# Tuning a nanobody against O13800

A methionine lay at the heart of this site, exposed on a strand beside a helix, with framework and loop residues of a nanobody gathered around it. It belonged to our target, the protein with UniProt accession O13800. Every structure and every verdict on binding here was predicted by computer, and none was measured.

Target sequence: MNQVTQFSGNSANLMLYWILKSYYSRFDRIMWIDTLGTFNPAALPLPCLEKTMLVRSFDAQGLKDAVDELESNLKSSEDQAYALCIDSFSNPIGLLMAQGNISFAHAFMMTLGRKCRILTRKFRLAVYLSTSLVYIKQLHLSKPALGNSWPFCLDHSYILEDQQHNKCLVHCNQSRKDLLGCSQLFLLLKGSFTHEYLTIDFYNGTPVSVSSKLHVSPSLYHSSTLNSPS

Starting nanobody: DVQLVESGGGLVQPGGSLRLSCAASGRTFSSYAVGWFRQAPGKEREFIGAISGRGGSDYYAVSEKGRFTISRDNSKNTLYLQMNSLRPEDTAVYYCAAKEYFTAVSYSDYDYWGQGTLVTVSS

Here is the predicted structure of the unmutated complex.
Amino acid sequence: MNQVTQFSGNSANLMLYWILKSYYSRFDRIMWIDTLGTFNPAALPLPCLEKTMLVRSFDAQGLKDAVDELESNLKSSEDQAYALCIDSFSNPIGLLMAQGNISFAHAFMMTLGRKCRILTRKFRLAVYLSTSLVYIKQLHLSKPALGNSWPFCLDHSYILEDQQHNKCLVHCNQSRKDLLGCSQLFLLLKGSFTHEYLTIDFYNGTPVSVSSKLHVSPSLYHSSTLNSPS
Amino acid sequence: DVQLVESGGGLVQPGGSLRLSCAASGRTFSSYAVGWFRQAPGKEREFIGAISGRGGSDYYAVSEKGRFTISRDNSKNTLYLQMNSLRPEDTAVYYCAAKEYFTAVSYSDYDYWGQGTLVTVSS
């Protein structure tokens, strides 16, 4: 709601569609920033599309310009609720890094992320981001791209692991409530504060159901909490 | 100042396609945000989409479900609107507009307007 939430993984954009399909009535205006050229209007109902502005951003500066344009509208619309969806945030930042000036690209990314977070505090704005995963071989796990400083721009971060049979397992990577060592799943999509594993079933690339299980303390043989010492 | 002239309007059958052009003169087009609007009889002017002056982004009202595509050719000082899968409700006067500072969300922020070109979708 008035937060910055990241979804990471190959199915992350499907989560953005699911959120809008489920919650578009809570927003007066929606901006969707498409950095991959993959926006699918058939994934959203017509009433949602009628309040959506699609922005196709071809580089990192275009992404920044779109956020600046949104900011201009927020100042002029005091009573309106907004959603911003960015699919994907990591792609244009990665392209900027590939141009060779890594320090500039990192500063650009952090400035833009802090701006998004500040806007969610000042206005009725929800921000939803998609990012890629990076596999860390030494740790045998995948984590969100964009490095160690990026999470300071986020309120929530979820990792989506694709499963067989069109299912996706959602892990809570970071929650603002649990910033001090979150290693558990939260049901962000339903606003629950219980510790649950969230399973999302997909049909033709669209999330169609969400199931949860109460967190059961794993035995020592599977404990991800034993792999996250604090 | 920039002067804008739309062309390419006309009669087209439902399901057809049409490409509108907007030629700019007076100043170079590359420094302007440029967009397309339409106005059906008895309705308010409706935003279709725009391209930023830097060309790093373009903006669309998504209710058209991706049937319309905006592009620009800075070497020809020309903005285009490609319309596909046309329907009778697309019948309107189509306008090109330009603005020195980009803001894609307001009709009142555009400084320069063409005269319009009529598109009629009818069998």

Residues are numbered sequentially along each chain, without an antibody scheme, making that methionine M53. At the start, the binder's D58, Y60 and V62 formed backbone hydrogen bonds with the target's R56, L54 and T52, while CDR3 met the helix at target E69. A script made each mutant from the best design so far, the baseline.

## 1. R54->S/S106->M

R54->S in CDR2 and S106->M in CDR3 together scored level with the baseline and were dropped. Where serine had made no lasting contact, the methionine lay against target M31 and M53, and its backbone hydrogen-bonded to E69. Position 54, however, lost its salt bridge to target D65. Gain and loss may have cancelled.

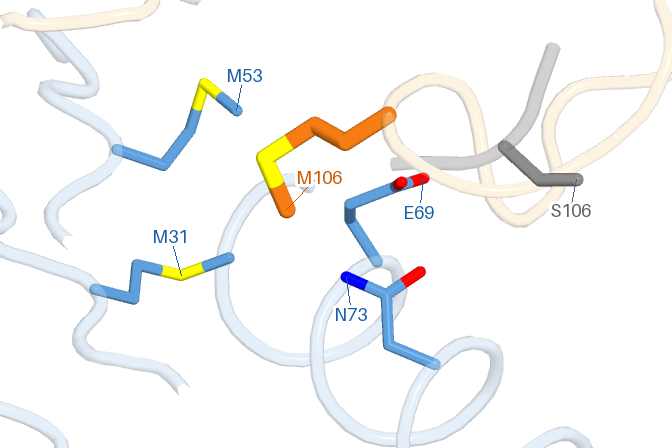
S106->M with the old binder laid onto the new pose: old side chain gray, new one orange, and target M31, M53, E69 and N73 blue. Throughout, dashed lines are the polar contacts of just the one model drawn; the text goes by what most predictions agree on, which may be fewer bonds.

## 2. R54->S/D58->T/A104->Y

This mutant, R54->S/D58->T in CDR2 with A104->Y in CDR3, was expected to be a weaker binder and was discarded. It removed the side chains that formed salt bridges with target D65 and R56, and put a large ring where the backbone had bonded to target E69. The nanobody could not be placed reliably, so its new contacts were unknown.

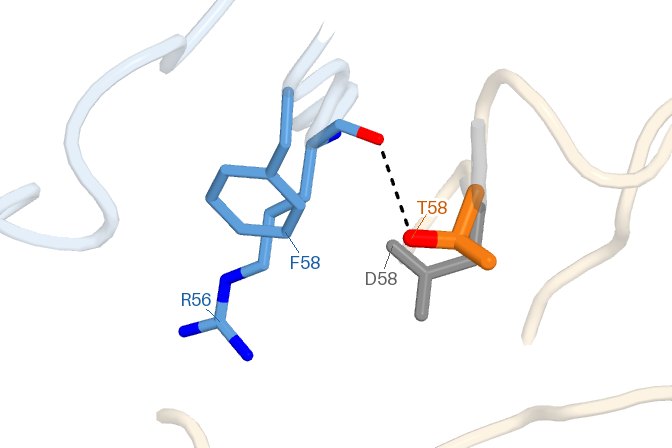
D58->T beside target R56 and F58.

## 3. R54->S/D58->T/T103->R

With R54->S/D58->T/T103->R, the modelled interface neither improved nor deteriorated, and the baseline stood. Binder T58 kept the backbone bond to target R56, but both salt bridges went, as did the bond from binder G56 to target F58. In CDR3, R103 only grazed target E69, which threonine had hydrogen-bonded. The contacts did not explain why these losses cost so little.

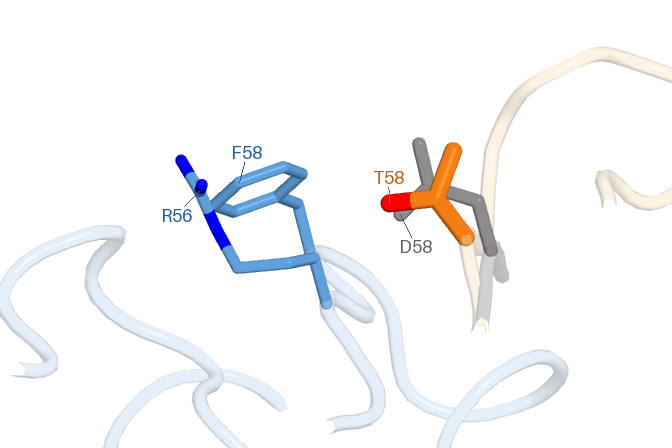
D58->T, with the target's R56 and F58.

## 4. R54->S/D58->T/A104->R

R54->S/D58->T/A104->R scored about the same as the baseline and was set aside. The CDR2 losses recurred, while binder R104 kept the backbone bond to target E69 and added a hydrogen bond and packing with N73. Only position 104 distinguished this from mutant 2, suggesting that a flexible chain suited the helix better than a rigid ring.

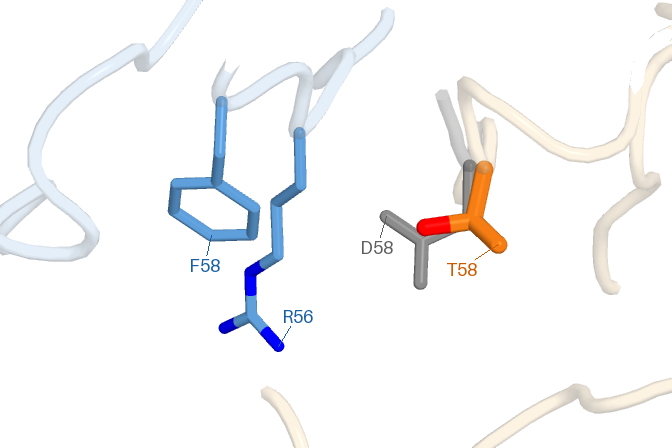
Target R56 and F58 around D58->T.

## 5. D58->T/S106->L

D58->T/S106->L scored far above the baseline and replaced it. Unlike serine, binder L106 engaged target E69, through both packing and a backbone hydrogen bond, and neighbouring Y107 reached target R29. Binder T58 kept its backbone bond but gave up aspartate's salt bridge and packing, and G56 lost its bond to target F58.

Leucine plausibly helped seat CDR3 on the helix, since even a glutamate offers a nonpolar stem to lean on. Neither mutation was tested alone, though, so the credit stayed with the pair.

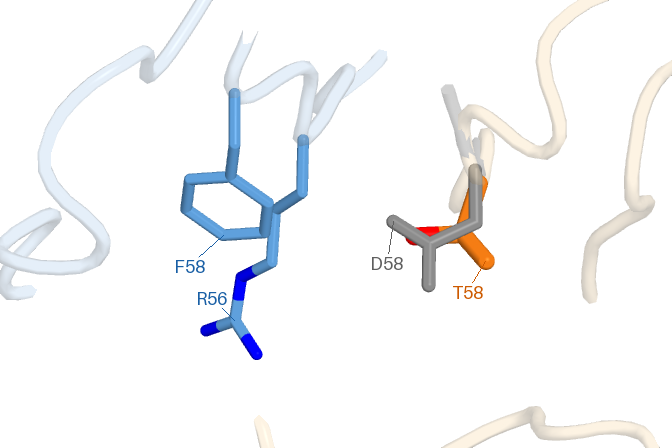
D58->T near target R56 and F58.

## 6. T58->E/A104->L

The modelled interface improved slightly with T58->E/A104->L, and both were carried forward. Glutamate restored a negative charge at position 58, and with it the salt bridge to target R56. Leucine rested against target E69, where alanine had merely brushed S72. Binder R54 also gained target Q61, while Y107 left target R29. Either the charge pair or the added packing could have supplied the small gain.

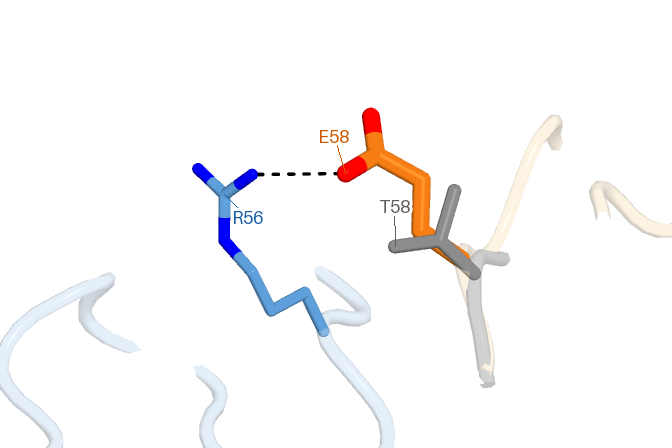
T58->E and target R56.

## 7. S57->T/Y59->F/K65->W

S57->T/Y59->F in CDR2, with K65->W in the framework, left predicted binding about unchanged, so the baseline stayed. Position 57 exchanged a hydrogen bond to target S57 for one to D65. Binder F59 added target M53, D65 and A66 to tyrosine's contacts, and W65 met target F39, P41 and L54 instead of L46. But the pose shifted, parting binder F47 from target M53 and binder R54 from target Q61 and D65. One set of contacts had apparently been traded for another.

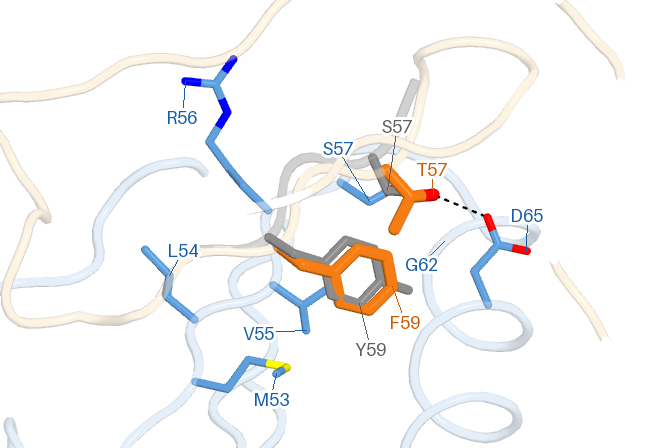
Y59->F and S57->T among target M53, V55, S57, G62 and D65.

## 8. S57->T/F102->T

S57->T/F102->T scored on a par with the baseline and was not kept. Binder T57 still touched target S57, though without serine's hydrogen bond, and CDR3 position 102 had no stable partner before or after. Binder R54 lost target Q61 and D65, and K65 lost target L46, while T103 settled against target D65.

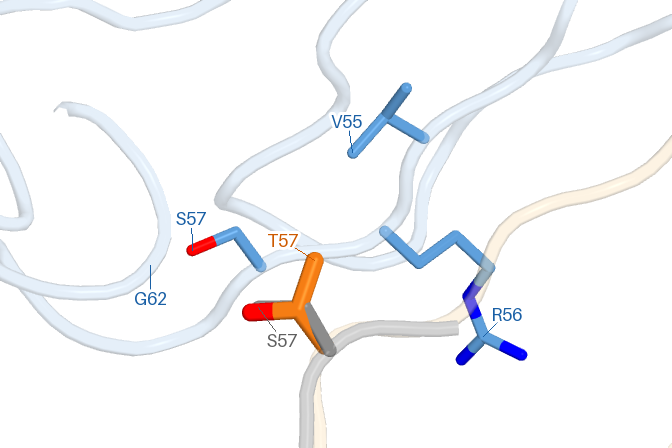
S57->T with target V55, R56, S57 and G62.

## 9. K65->W/F102->T/T103->K

Expected to be neither a stronger nor a weaker binder, K65->W/F102->T/T103->K left the baseline in place. None of the new side chains held on to the target. Target L46 passed from binder K65 to E64, which also came near the like charge of target E50. Tryptophan's contacts from mutant 7 did not recur, suggesting it had no dependable pocket.

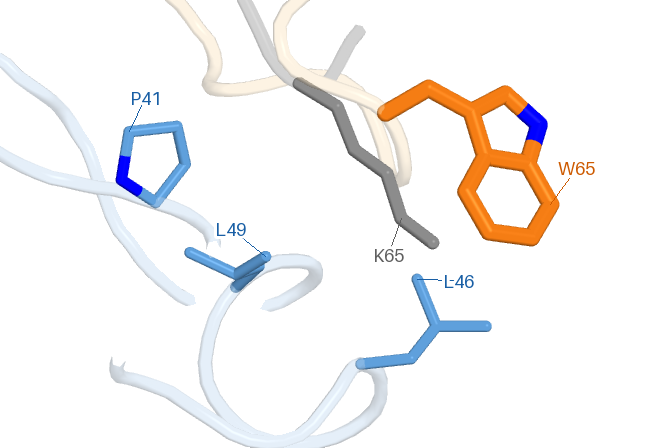
K65->W with target P41, L46 and L49.

## 10. R54->H

R54->H scored much like the baseline and was not adopted. Arginine had touched target Q61 and formed a salt bridge with D65, whereas histidine found no lasting partner. Meanwhile binder L104 and Y107 picked up target S72 and M53, respectively. The salt bridge seemed dispensable here, perhaps because water competes well for exposed charges.

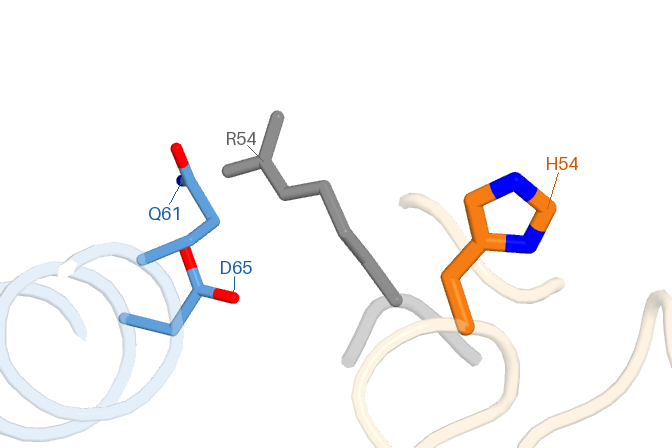
R54->H beside target Q61 and D65.

## 11. R54->S/E58->T/L104->A

With R54->S/E58->T/L104->A, the modelled interface probably deteriorated, and the baseline held. Binder S54 managed a hydrogen bond to target D65 in place of the salt bridge. T58 lost the charge pairing with target R56, and A104 only skimmed target E69. This undid mutant 6, so a decline fitted that result, although R54->S blurred the comparison.

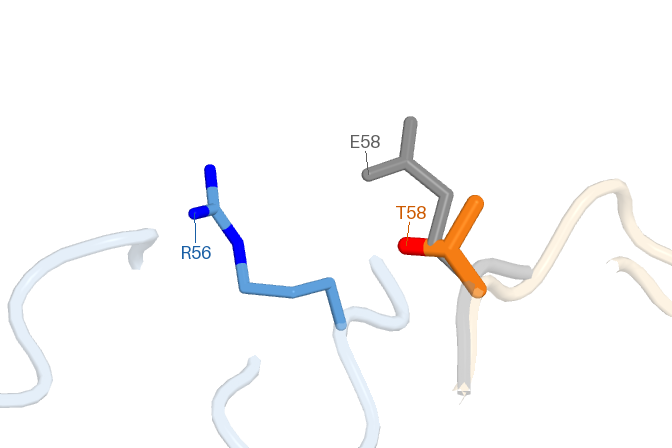
E58->T next to target R56.

## 12. S57->T/F102->T/T103->R

S57->T/F102->T/T103->R was expected to be a stronger binder and became the baseline. Position 57 kept its packing against target S57 but lost the hydrogen bond, and binder R54 let go of target Q61 and D65. Neither T102 nor R103 made a persistent contact. Only T103->R separated this from mutant 8, so arginine appeared to help in this background, though the contacts did not show how. Longer-range attraction to the target's acidic helix was one possibility, but neither arginine in mutant 3 nor lysine in mutant 9 had brought a net gain in other company.

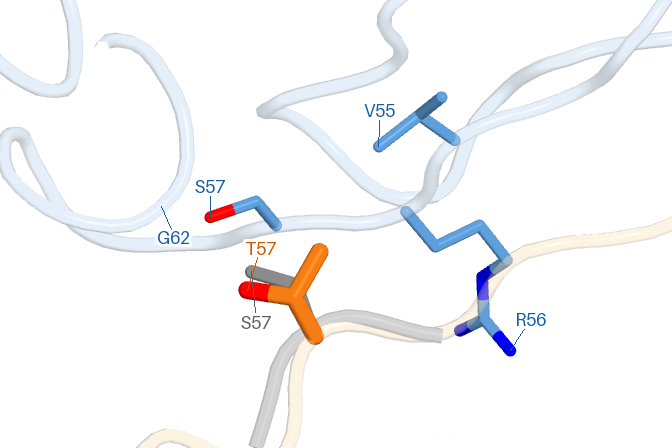
S57->T amid target V55, R56, S57 and G62.

## 13. G56->N/Y59->F/L106->F

G56->N/Y59->F/L106->F scored far below the baseline and was rejected. In CDR2, N56 made hydrogen bonds to target F58 and D59 that glycine had lacked, and binder F59 added target M53. F106 kept target E69 but lost leucine's contact with M53. In the framework, F47 also left target M53, and V62 lost its backbone bond to target T52. The new CDR2 bonds or the bulkier ring at 106 may have pried the strand pairing loose.

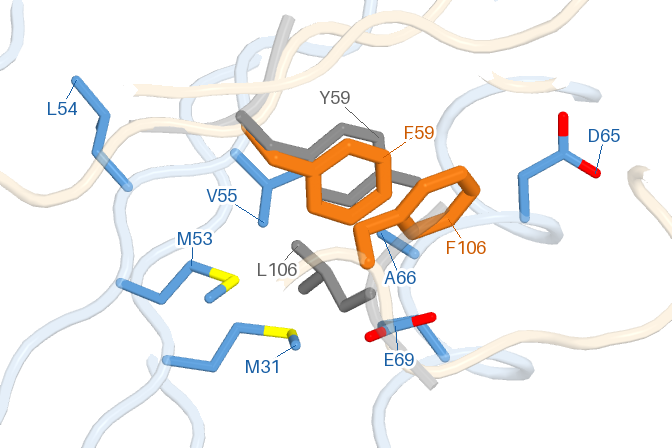
Y59->F and L106->F with target M31, M53, V55, A66 and E69.

## 14. G56->N/V105->M/L106->Y

The modelled interface deteriorated with G56->N/V105->M/L106->Y, so none was retained. Binder N56 again bonded to target F58 and D59, and M105 in CDR3 reached target S72. Y106 stayed against target M53 but lost leucine's hold on E69. Binder V62 lost target M53 and, once more, the bond to T52. That repeated loss cast suspicion on both N56 and a ring at 106, without separating them.

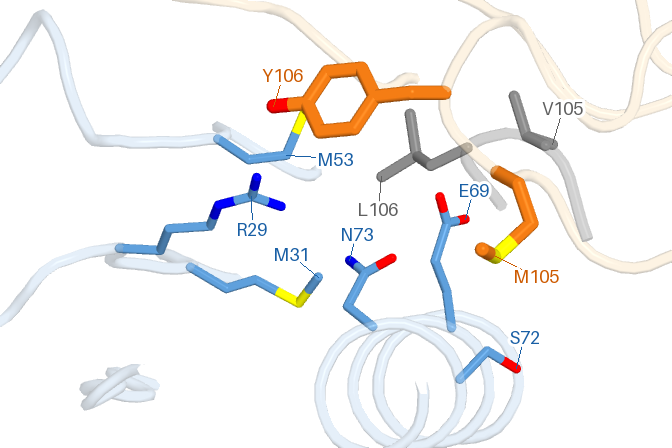
L106->Y and V105->M with target M31, M53, E69, S72 and N73.

## 15. V105->M

V105->M alone was expected to give a weaker binder, and valine stayed. The backbone bond to target E69 survived, but binder Y59 and L104 both came away from that glutamate, and K65 left target L46. New salt bridges from binder R54 to target D59 and D65 did not compensate. Compact, branched valine may have held the loop in a better shape for its neighbours.

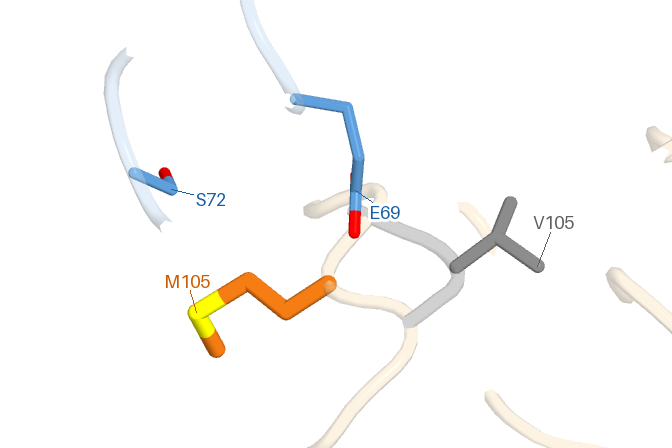
V105->M near target E69 and S72, with the old binder laid onto the new pose.

## What this target wanted

The best design was mutant 12, which carried S57->T/D58->E/F102->T/T103->R/A104->L/S106->L relative to the start. It scored far above the starting nanobody, with a confidently predicted interface.

Final nanobody: DVQLVESGGGLVQPGGSLRLSCAASGRTFSSYAVGWFRQAPGKEREFIGAISGRGGTEYYAVSEKGRFTISRDNSKNTLYLQMNSLRPEDTAVYYCAAKEYTRLVLYSDYDYWGQGTLVTVSS

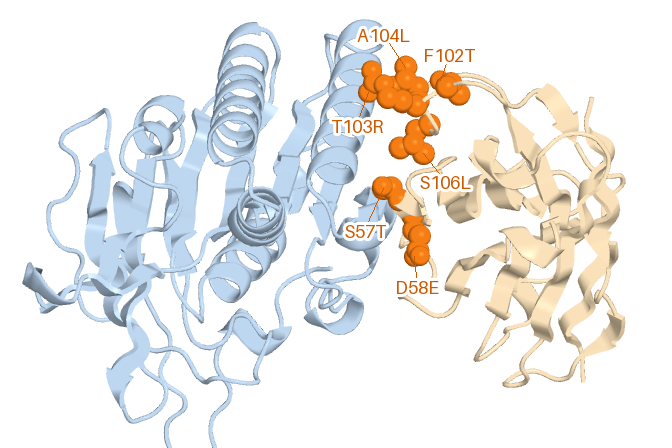
The whole final complex, with the target pale blue, the binder pale orange and side chains that differ from the start as orange spheres.

The predictions favored two anchors. One was backbone pairing from binder positions 58, 60 and 62 to the target strand, with V62 in a hydrophobic patch and F47 against target M53. Glutamate at 58 complemented target R56, though threonine was workable. The other surrounded target E69, which took backbone bonds from binder V105 and L106 and packing from Y59, L104 and L106. Here the favored CDR3 side chains were branched and aliphatic: leucine, valine and leucine at 104 to 106. Arginine at 103 helped in the final background, for reasons unseen.

The predictions disfavored methionine at binder position 105, tyrosine at 104, and N56 combined with an aromatic residue at 106. Extra salt bridges from binder R54 did not rescue designs in which either anchor had loosened.